# Shaping a nanobody interface against a Bacillaceae tRNA methyltransferase

The target is a tRNA methyltransferase from Bacillaceae, of which the sequence studied here may be a single domain. The site is a largely helical surface, with exposed hydrophobic side chains bordered by polar residues and loops. The binder is a 124-residue nanobody (VHH), numbered sequentially along its chain rather than by an antibody scheme. All structures and all changes in binding described here come from computation, not experiment.

Target sequence: MKLFETIINMKLNRITTSELLSFSRQQGITLSNTEADHIVALLKGKSVNIFEQTERAKLLVQIEKIIGSERAKHIEQLFYSLTGN

Starting nanobody: QVQLQESGGGLVQAGESLRLSCAASGGVNRSYIMGWFRQAPGKEREFVASILELINLTYAMDFVKGRFTISRDNSKNTLYLQMNSLKPEDTAVYYCAAVRLRLRGSEFVSYYYWGQGTQVTVSS

The two are predicted to dock like this:
């Protein structure tokens, strides 16, 4: 059963700019309003499955083009920390 | 071993409130997704609400939105479900769940751990 993965993907599919700004601030990642708007456009309504490797890699490349490699790497590290060990 | 112990259920009147608690032990940490499910007599277990503490992400189903609030106290390793404006249709056994995500090769696998459940009965 993939219920929690589905719930996370559904949250991302409905994400707003204000929610993304709030989440990024909580994680120590500073985004401008314009950067957040662009990232939301990659997620909202796109039904991205971030748990699928190819979709995740494509998304991270697109995010890197918006915010640069350093902040994109921090986002990638956050995602892998979700897996716990 | 992961162990989850629910408490706080009981018999209440419609419109009243209850707060459910779930004490977690056995290595449950902030990277686990924790949530509440419920099962009414003769029905399948259904998802209610979840929280991923690591990134402060919460989600609740529309049928409880605005009435139920999920939260977690990391100092006590305890998950809460505040249930307001209870209705007879909320009558069910409520289960705490913890989910461990593991990356196996290129795919994620979810492992579920369940509590024993706590009965909530809402009379009209």
């Amino acid at each position: 059963m993939k219920l929690f993965e589905t719930i996370i993907n559904m949250k991302l599919n409905r994400i707003t700019t204000s929610e993304l700004l709030s989440f990024s601030r909580q994680q120590g990642i500073t985004l401008s309003n314009t950067e957040a708007d662009h990232i939301v456009a990659l997620l909202k309504g796109k039904s991205v499955n971030i748990f699928e490797q190819t979709e995740r890699a494509k998304l991270l490349v697109q995010i890197e083009k918006i915010i640069g490699s350093e902040r994109a790497k921090h986002i990638e590290q956050l995602f892998y920390s979700l897996t716990g060990n | 071993q992961v162990q989850l112990q629910e408490s706080g259920g009981g018999l209440v009147q419609a419109g009243e409130s209850l707060r459910l608690s779930c004490a977690a032990s056995g290595g449950v940490n902030r990277s686990y997704i924790m949530g509440w499910f419920r099962q009414a007599p003769g029905k399948e277990r259904e998802f209610v609400a979840s929280i991923l503490e690591l990134i402060n992400l919460t989600y609740a189903m529309d049928f409880v939105k605005g009435r139920f609030t999920i939260s977690r106290d990391n100092s006590k390793n305890t998950l809460y479900l505040q249930m307001n404006s209870l209705k007879p249709e909320d009558t069910a056994v409520y289960y705490c769940a913890a989910v461990r995500l593991r990356l196996r090769g290129s795919e994620f696998v979810s492992y579920y751990y369940w509590g024993q459940g706590t009965q909530v009965t809402v009379s009209s």

In the starting model, the nanobody's CDR1 and framework meet L3, F4 and I7 in the target's first helix. CDR2 reaches target I8, K11, Q26, L78, S81 and L82, while CDR3 spans from the target's N-terminus to its F51, F79 and T83. Each step swaps one or more binder residues and is compared with the reference, the best design up to that point, which is initially the starting nanobody.

## 1. L52G+L103Y

Binder L52, in CDR2, rests against target L82, while L103, in CDR3, only grazes target Y80. Swapping them for glycine and tyrosine gives a predicted loss, and the reference stays. The variant has no reliable modelled placement on the target. Glycine removes a hydrophobic side chain and tyrosine adds bulk, but their effects cannot be separated.

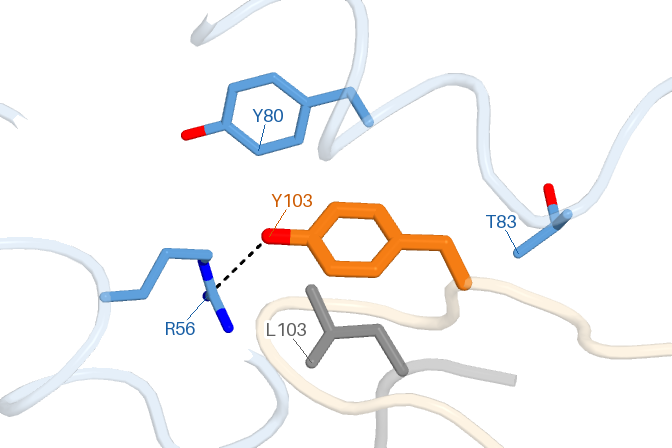
L103Y near target R56, Y80 and T83, with the old side chain gray, the new one orange and target residues blue, as in all close-ups. Only one of the repeated predictions is pictured each time, with dashes for its possible hydrogen bonds; the discussion ignores those that don't recur across predictions.

## 2. Y59M

The CDR2 tyrosine at position 59 lies against target I7. With methionine in its place, the modelled interaction gets much stronger, and Y59M becomes the reference.

M59 reaches target F4, I7, I8 and K11, suggesting that a flexible, nonpolar chain follows this helix face better than a rigid ring. The nanobody also repositions: its framework leaves target L3 and engages M1 through E44 and R45, and the backbone of binder I55 gains a hydrogen bond to target Q27. Some of the benefit may come from this rearrangement.

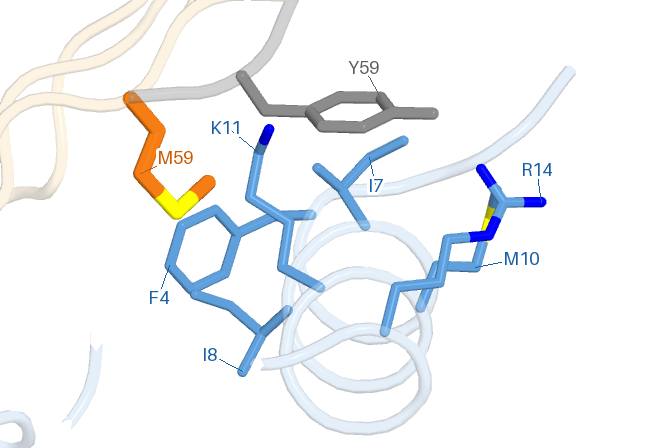
Y59M beside target F4, I7, I8, M10, K11 and R14.

## 3. I33P

In CDR1, I33 contacts the ring of target F4. The proline variant underperforms in silico and is dropped. P33 still meets F4, but binder M59 no longer does, and hydrogen bonds to target M1 and Q26 disappear. Proline's constrained backbone may disturb the surrounding residues even though the local contact survives.

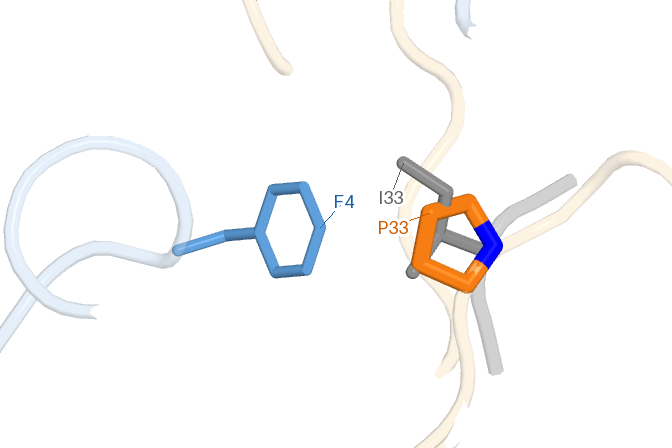
I33P next to target F4.

## 4. F108Y

Binder F108, in CDR3, sits among target F51, R56, F79, Y80 and T83. Adding a hydroxyl to its ring brings a predicted loss, so the reference is unchanged. Y108 keeps these neighbours except Y80, while the binder's E44, R45 and W114 lose target M1. The hydroxyl finds no hydrogen-bond partner, which may make it costly in this aromatic setting.

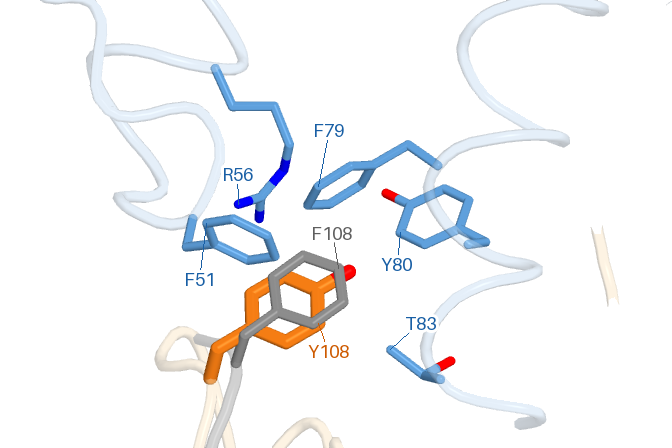
F108Y among target F51, R56, F79, Y80 and T83.

## 5. S50G

S50, in CDR2, makes only marginal contact with target F4. Glycine leaves the modelled interaction essentially unchanged and is not adopted. G50 has no lasting contact with the target, so the serine side chain probably contributes little here.

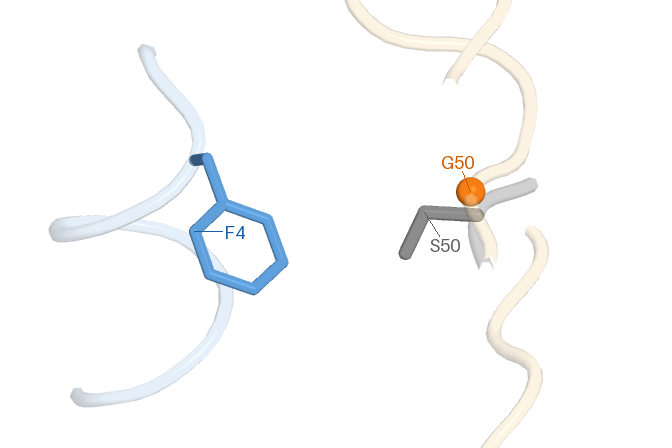
S50G near target F4.

## 6. L57S+Y112R

CDR2 residue L57 leans on target F23. Y112, in CDR3, covers target L3 and F4 and hydrogen-bonds to E5 and the F4 backbone. The double swap produces a large predicted loss and is discarded. No dependable binding arrangement emerges. Both swaps put more polar side chains against hydrophobic surface, a plausible cause, but neither can be blamed individually.

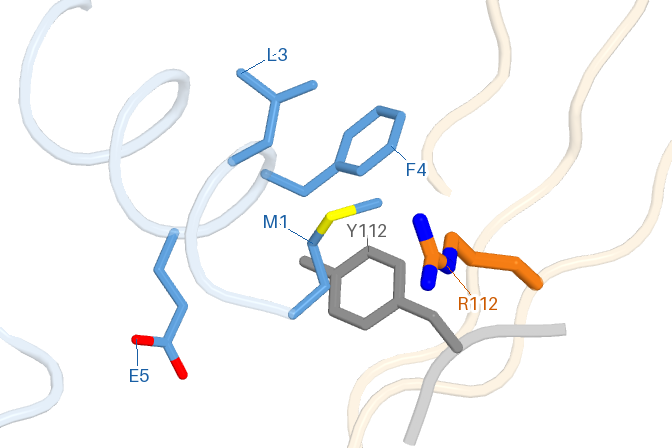
Y112R near target M1, L3, F4 and E5.

## 7. L103N

In the current reference, binder L103 lies against target Y80. Asparagine here makes the modelled interaction much weaker, and leucine stays. N103 touches both Y80 and T83, but binder L101 loses target L82, and E44 and R45 lose M1. The short amide may unsettle this part of CDR3, although its own contacts do not explain so large an effect.

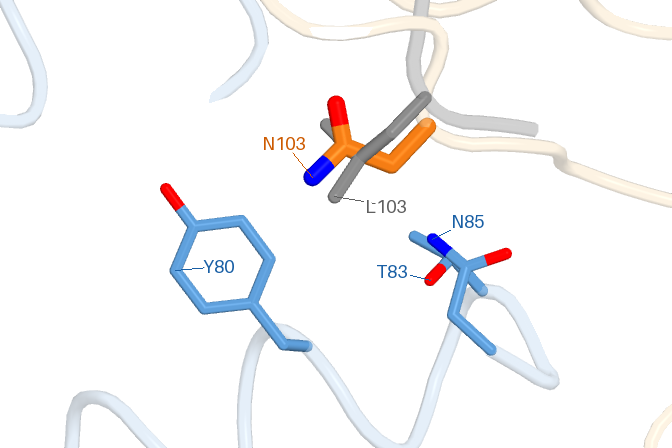
L103N beside target Y80, T83 and N85.

## 8. L101S

L101, another CDR3 leucine, contacts target L82 at this stage. The serine variant underperforms by a wide margin in silico and is not kept. The nanobody settles differently, with S101 against target F4, binder L52 displaced from F4 and the E44 and R45 contacts with M1 gone. A small polar residue probably cannot fill the hydrophobic space that leucine occupies.

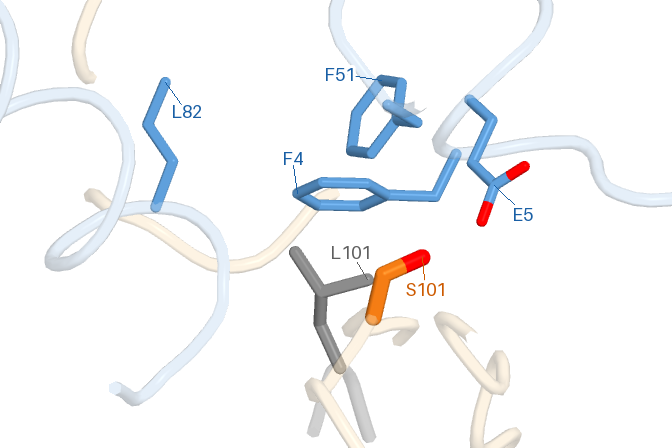
L101S among target F4, E5, F51 and L82.

## 9. R102I

Binder R102, in CDR3, brushes target T83 and N85. Isoleucine yields neither a predicted gain nor a loss, so arginine remains. I102 only skims N85, and new hydrogen bonds from the backbones of binder L101 and L103 to target G84 and N85 bring no net benefit. This peripheral position seems to need no positive charge.

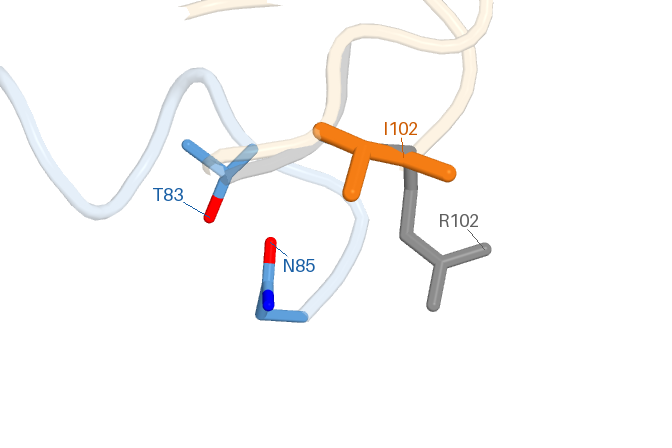
R102I near target T83 and N85.

## 10. F108Y+S110E

F108 still occupies the patch around target F51 and F79, and S110, also in CDR3, hydrogen-bonds to target E5. Together, tyrosine and glutamate outperform the reference in silico, and both are carried forward.

The binder shifts on the target. Y108 retains F51, F79 and T83, while E110 lies along K2, L3 and F4 and hydrogen-bonds to the backbones of L3 and F4. These residues begin a helix, where free backbone NH groups suit a carboxylate. Since F108Y alone was a predicted loss on the same reference, the gain probably depends on S110E, either by itself or in cooperation with the tyrosine.

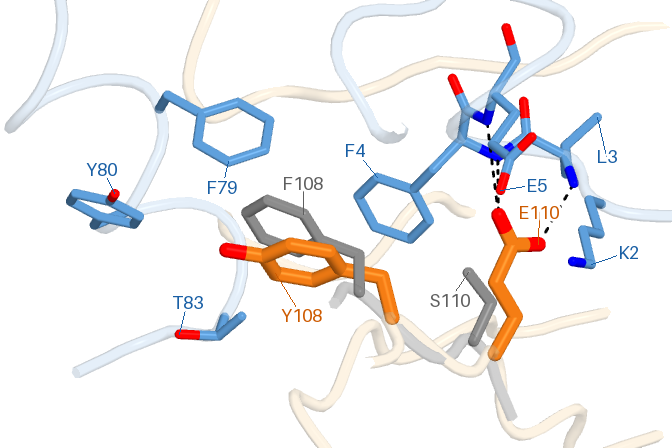
F108Y+S110E with target K2, L3, F4, E5, F79, Y80 and T83.

## 11. E110Q

Binder E110 caps the start of the target's first helix, bonding to the L3 and F4 backbone. Its neutral counterpart, glutamine, gives a large predicted loss, and glutamate is retained. Q110 preserves those hydrogen bonds, though its packing against L3 lapses and binder L101 leaves target L82. With shape nearly conserved, charge is the likely difference: a negative group complements the positive end of the helix and the nearby target K2.

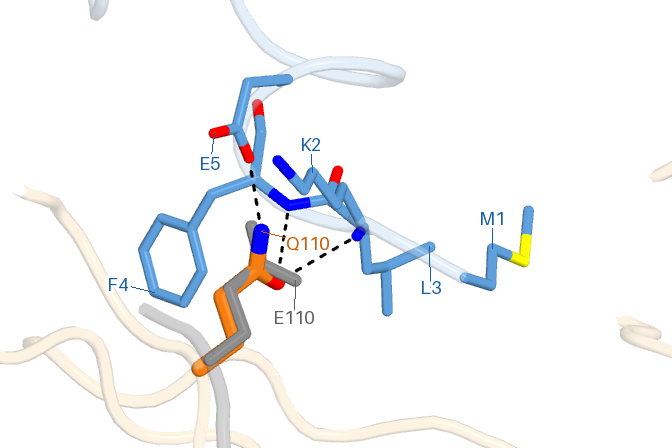
E110Q beside target M1, K2, L3, F4 and E5.

## 12. L54V

In CDR2, L54 lies across target S81 and L82. The modelled interaction weakens with valine, so the reference holds. V54 keeps S81 but loses L82, and binder I33 comes away from target L3 and I7. Valine's shorter side chain, branched close to the backbone, probably fits this helix surface less well.

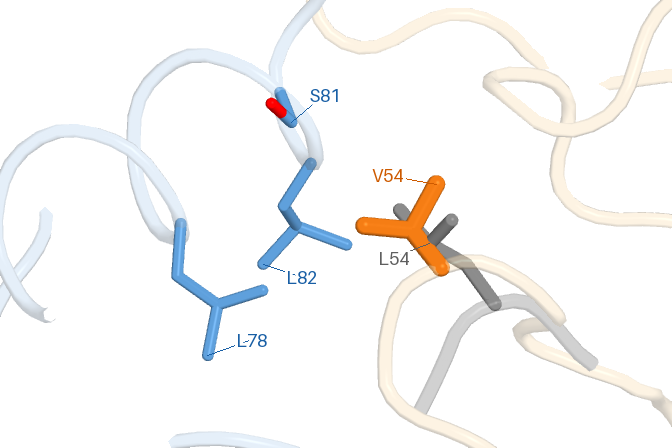
L54V near target L78, S81 and L82.

## 13. Y112V

Binder Y112 now hydrogen-bonds to the backbone of target M1. Replacing it with valine brings a predicted gain, and this design becomes the reference.

V112 makes only light contact with target L3. Elsewhere, binder I33 gains I8, and F47 moves from M1 and L3 to I7 and M10. The benefit therefore appears indirect: removing a bulky ring may let the nanobody sit better along the helix, outweighing the lost hydrogen bond.

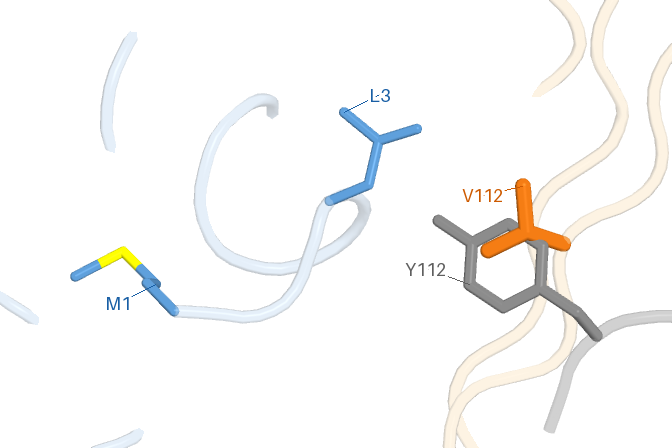
Y112V next to target M1 and L3.

## 14. L103Q

Binder L103 now meets target T83 through a hydrogen bond between their backbones. The glutamine variant performs about as well as the reference in silico and is not taken forward. Q103 keeps the same bond, which requires no particular side chain. Polarity alone thus seems not to explain the earlier asparagine result; side-chain length or the changed binding geometry may matter.

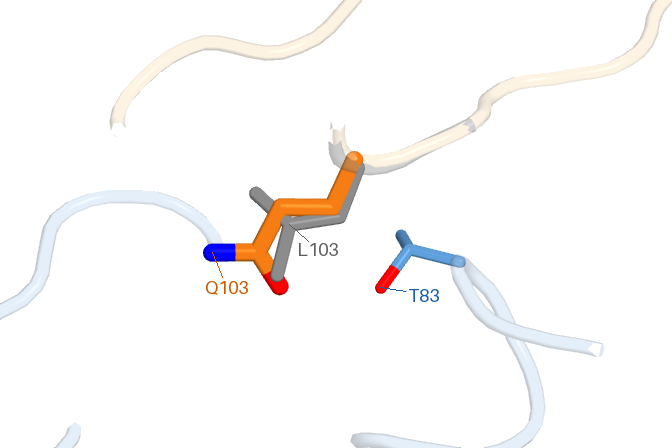
L103Q beside target T83.

## 15. Y108W

Y108 of CDR3 contacts target K2, F51 and T83. Enlarging it to tryptophan makes the modelled interaction weaker, and tyrosine stays. W108 adds contact with F79 and hydrogen bonds to K2 and the F51 backbone, but binder N56 loses its packing against target Q26, and L101 loses T83. The larger ring may gain local contacts at the expense of the wider fit.

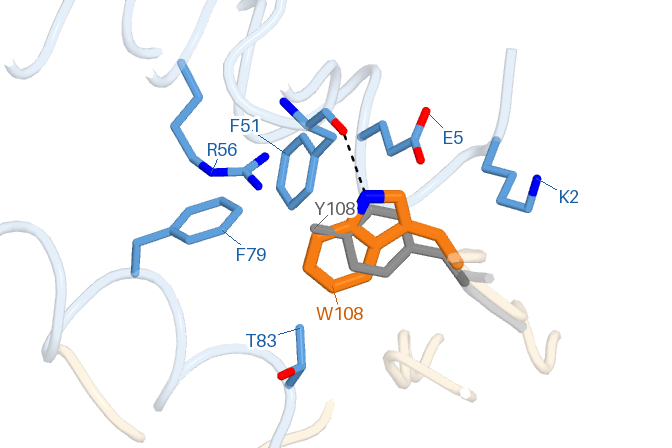
Y108W among target K2, E5, F51, R56, F79 and T83.

## 16. L54I

In this reference, binder L54 rests on target S81. Its isomer isoleucine underperforms in silico and is set aside. I54 scarcely reaches S81, and the backbone bond between binder L103 and target T83 is lost. Since size and hydrophobicity are conserved, branching near the backbone, shared with valine, is the likely problem.

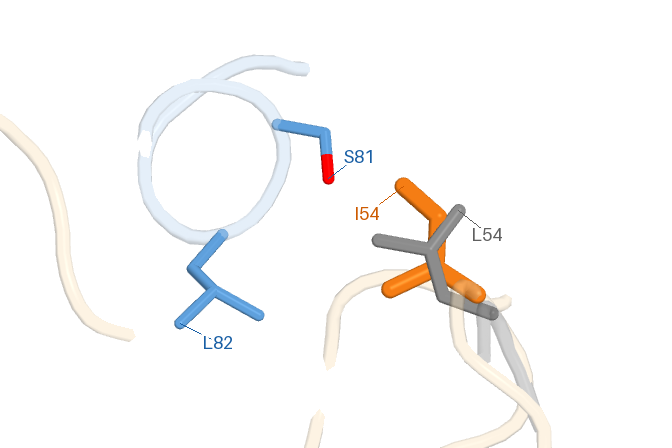
L54I near target S81 and L82.

## 17. R100H

R100, in CDR3, hydrogen-bonds to the backbones of target L82 and G84, where a helix ends. A large predicted loss follows the swap to histidine, leaving the reference in place. H100 forms neither bond and only grazes target F4, while binder L101 loses E5 and T83. Histidine probably lacks the reach and steady positive charge that suit arginine to exposed carbonyls at a helix's C-terminal end.

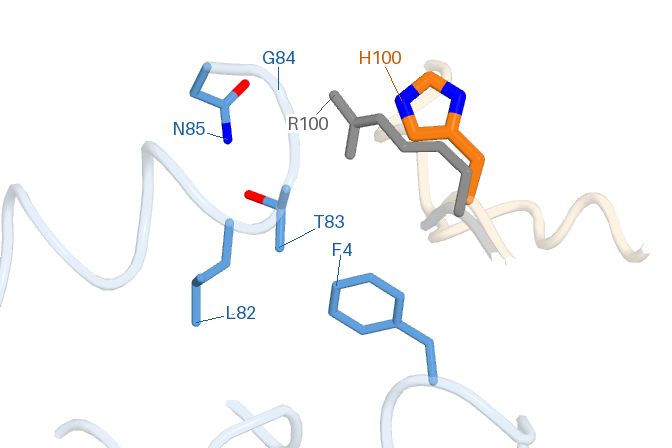
R100H with target F4, L82, T83, G84 and N85.

## 18. L54N

Binder L54, still against target S81, is swapped for asparagine. The modelled interaction becomes far weaker, and leucine is kept. N54 hardly contacts S81, while binder I33 loses target I7 and I8, and F47 loses M10. Asparagine branches like leucine but is polar, so the swaps at this position together suggest that both shape and hydrophobicity matter.

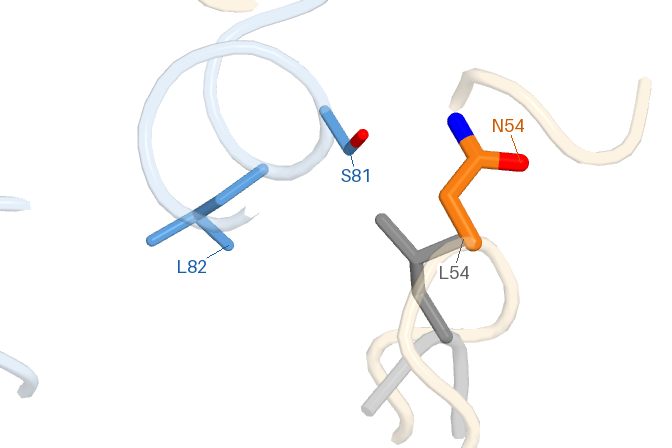
L54N near target S81 and L82.

## What the predictions favor

The best design overall is the reference from step 13, carrying Y59M+F108Y+S110E+Y112V. It shows a large predicted gain over the starting nanobody, and its interface is modelled with confidence.

Final nanobody: QVQLQESGGGLVQAGESLRLSCAASGGVNRSYIMGWFRQAPGKEREFVASILELINLTMAMDFVKGRFTISRDNSKNTLYLQMNSLKPEDTAVYYCAAVRLRLRGSEYVEYVYWGQGTQVTVSS

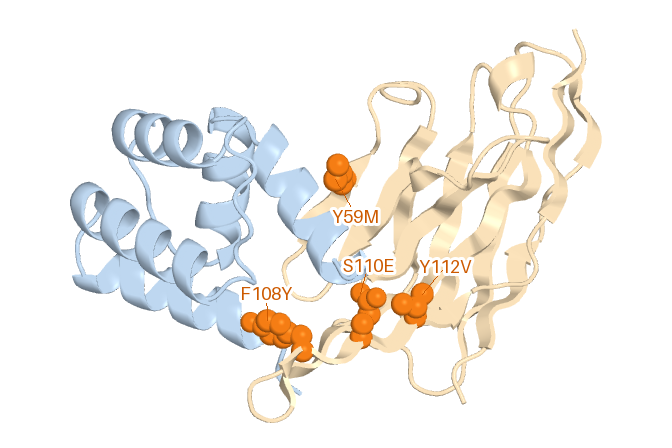
The final complex, with the target pale blue, the binder pale orange and side chains that differ from the start as orange spheres.

The predictions favor nonpolar coverage of the target's first helix by binder I33, F37, F47, V99 and a flexible methionine at 59. M59 ends up against target M10, K11 and R14, next to a salt bridge between binder D62 and R14. Leucine is preferred at 101, which finally lies among target K2, F4, E5, F51 and T83, and at 54, against S81. Binder I55 and L57 cover target F23, and position 108 suits an aromatic ring smaller than tryptophan beside F51.

Charged side chains are favored at the target's helix ends: glutamate at binder position 110 for the L3 and F4 backbone, and arginine at 100 for the L82 and G84 backbone. At 112, compact valine is preferred to tyrosine, while positions 50 and 102 tolerate the swaps tried, as does 103 with glutamine.

The models argue against neutralizing E110, replacing R100 with histidine, placing proline at 33, or using side chains branched near the backbone at 54. Short polar residues at 54, 101 and 103 are also disfavored. Extra local contacts are expected to help only when the rest of the interface keeps its fit.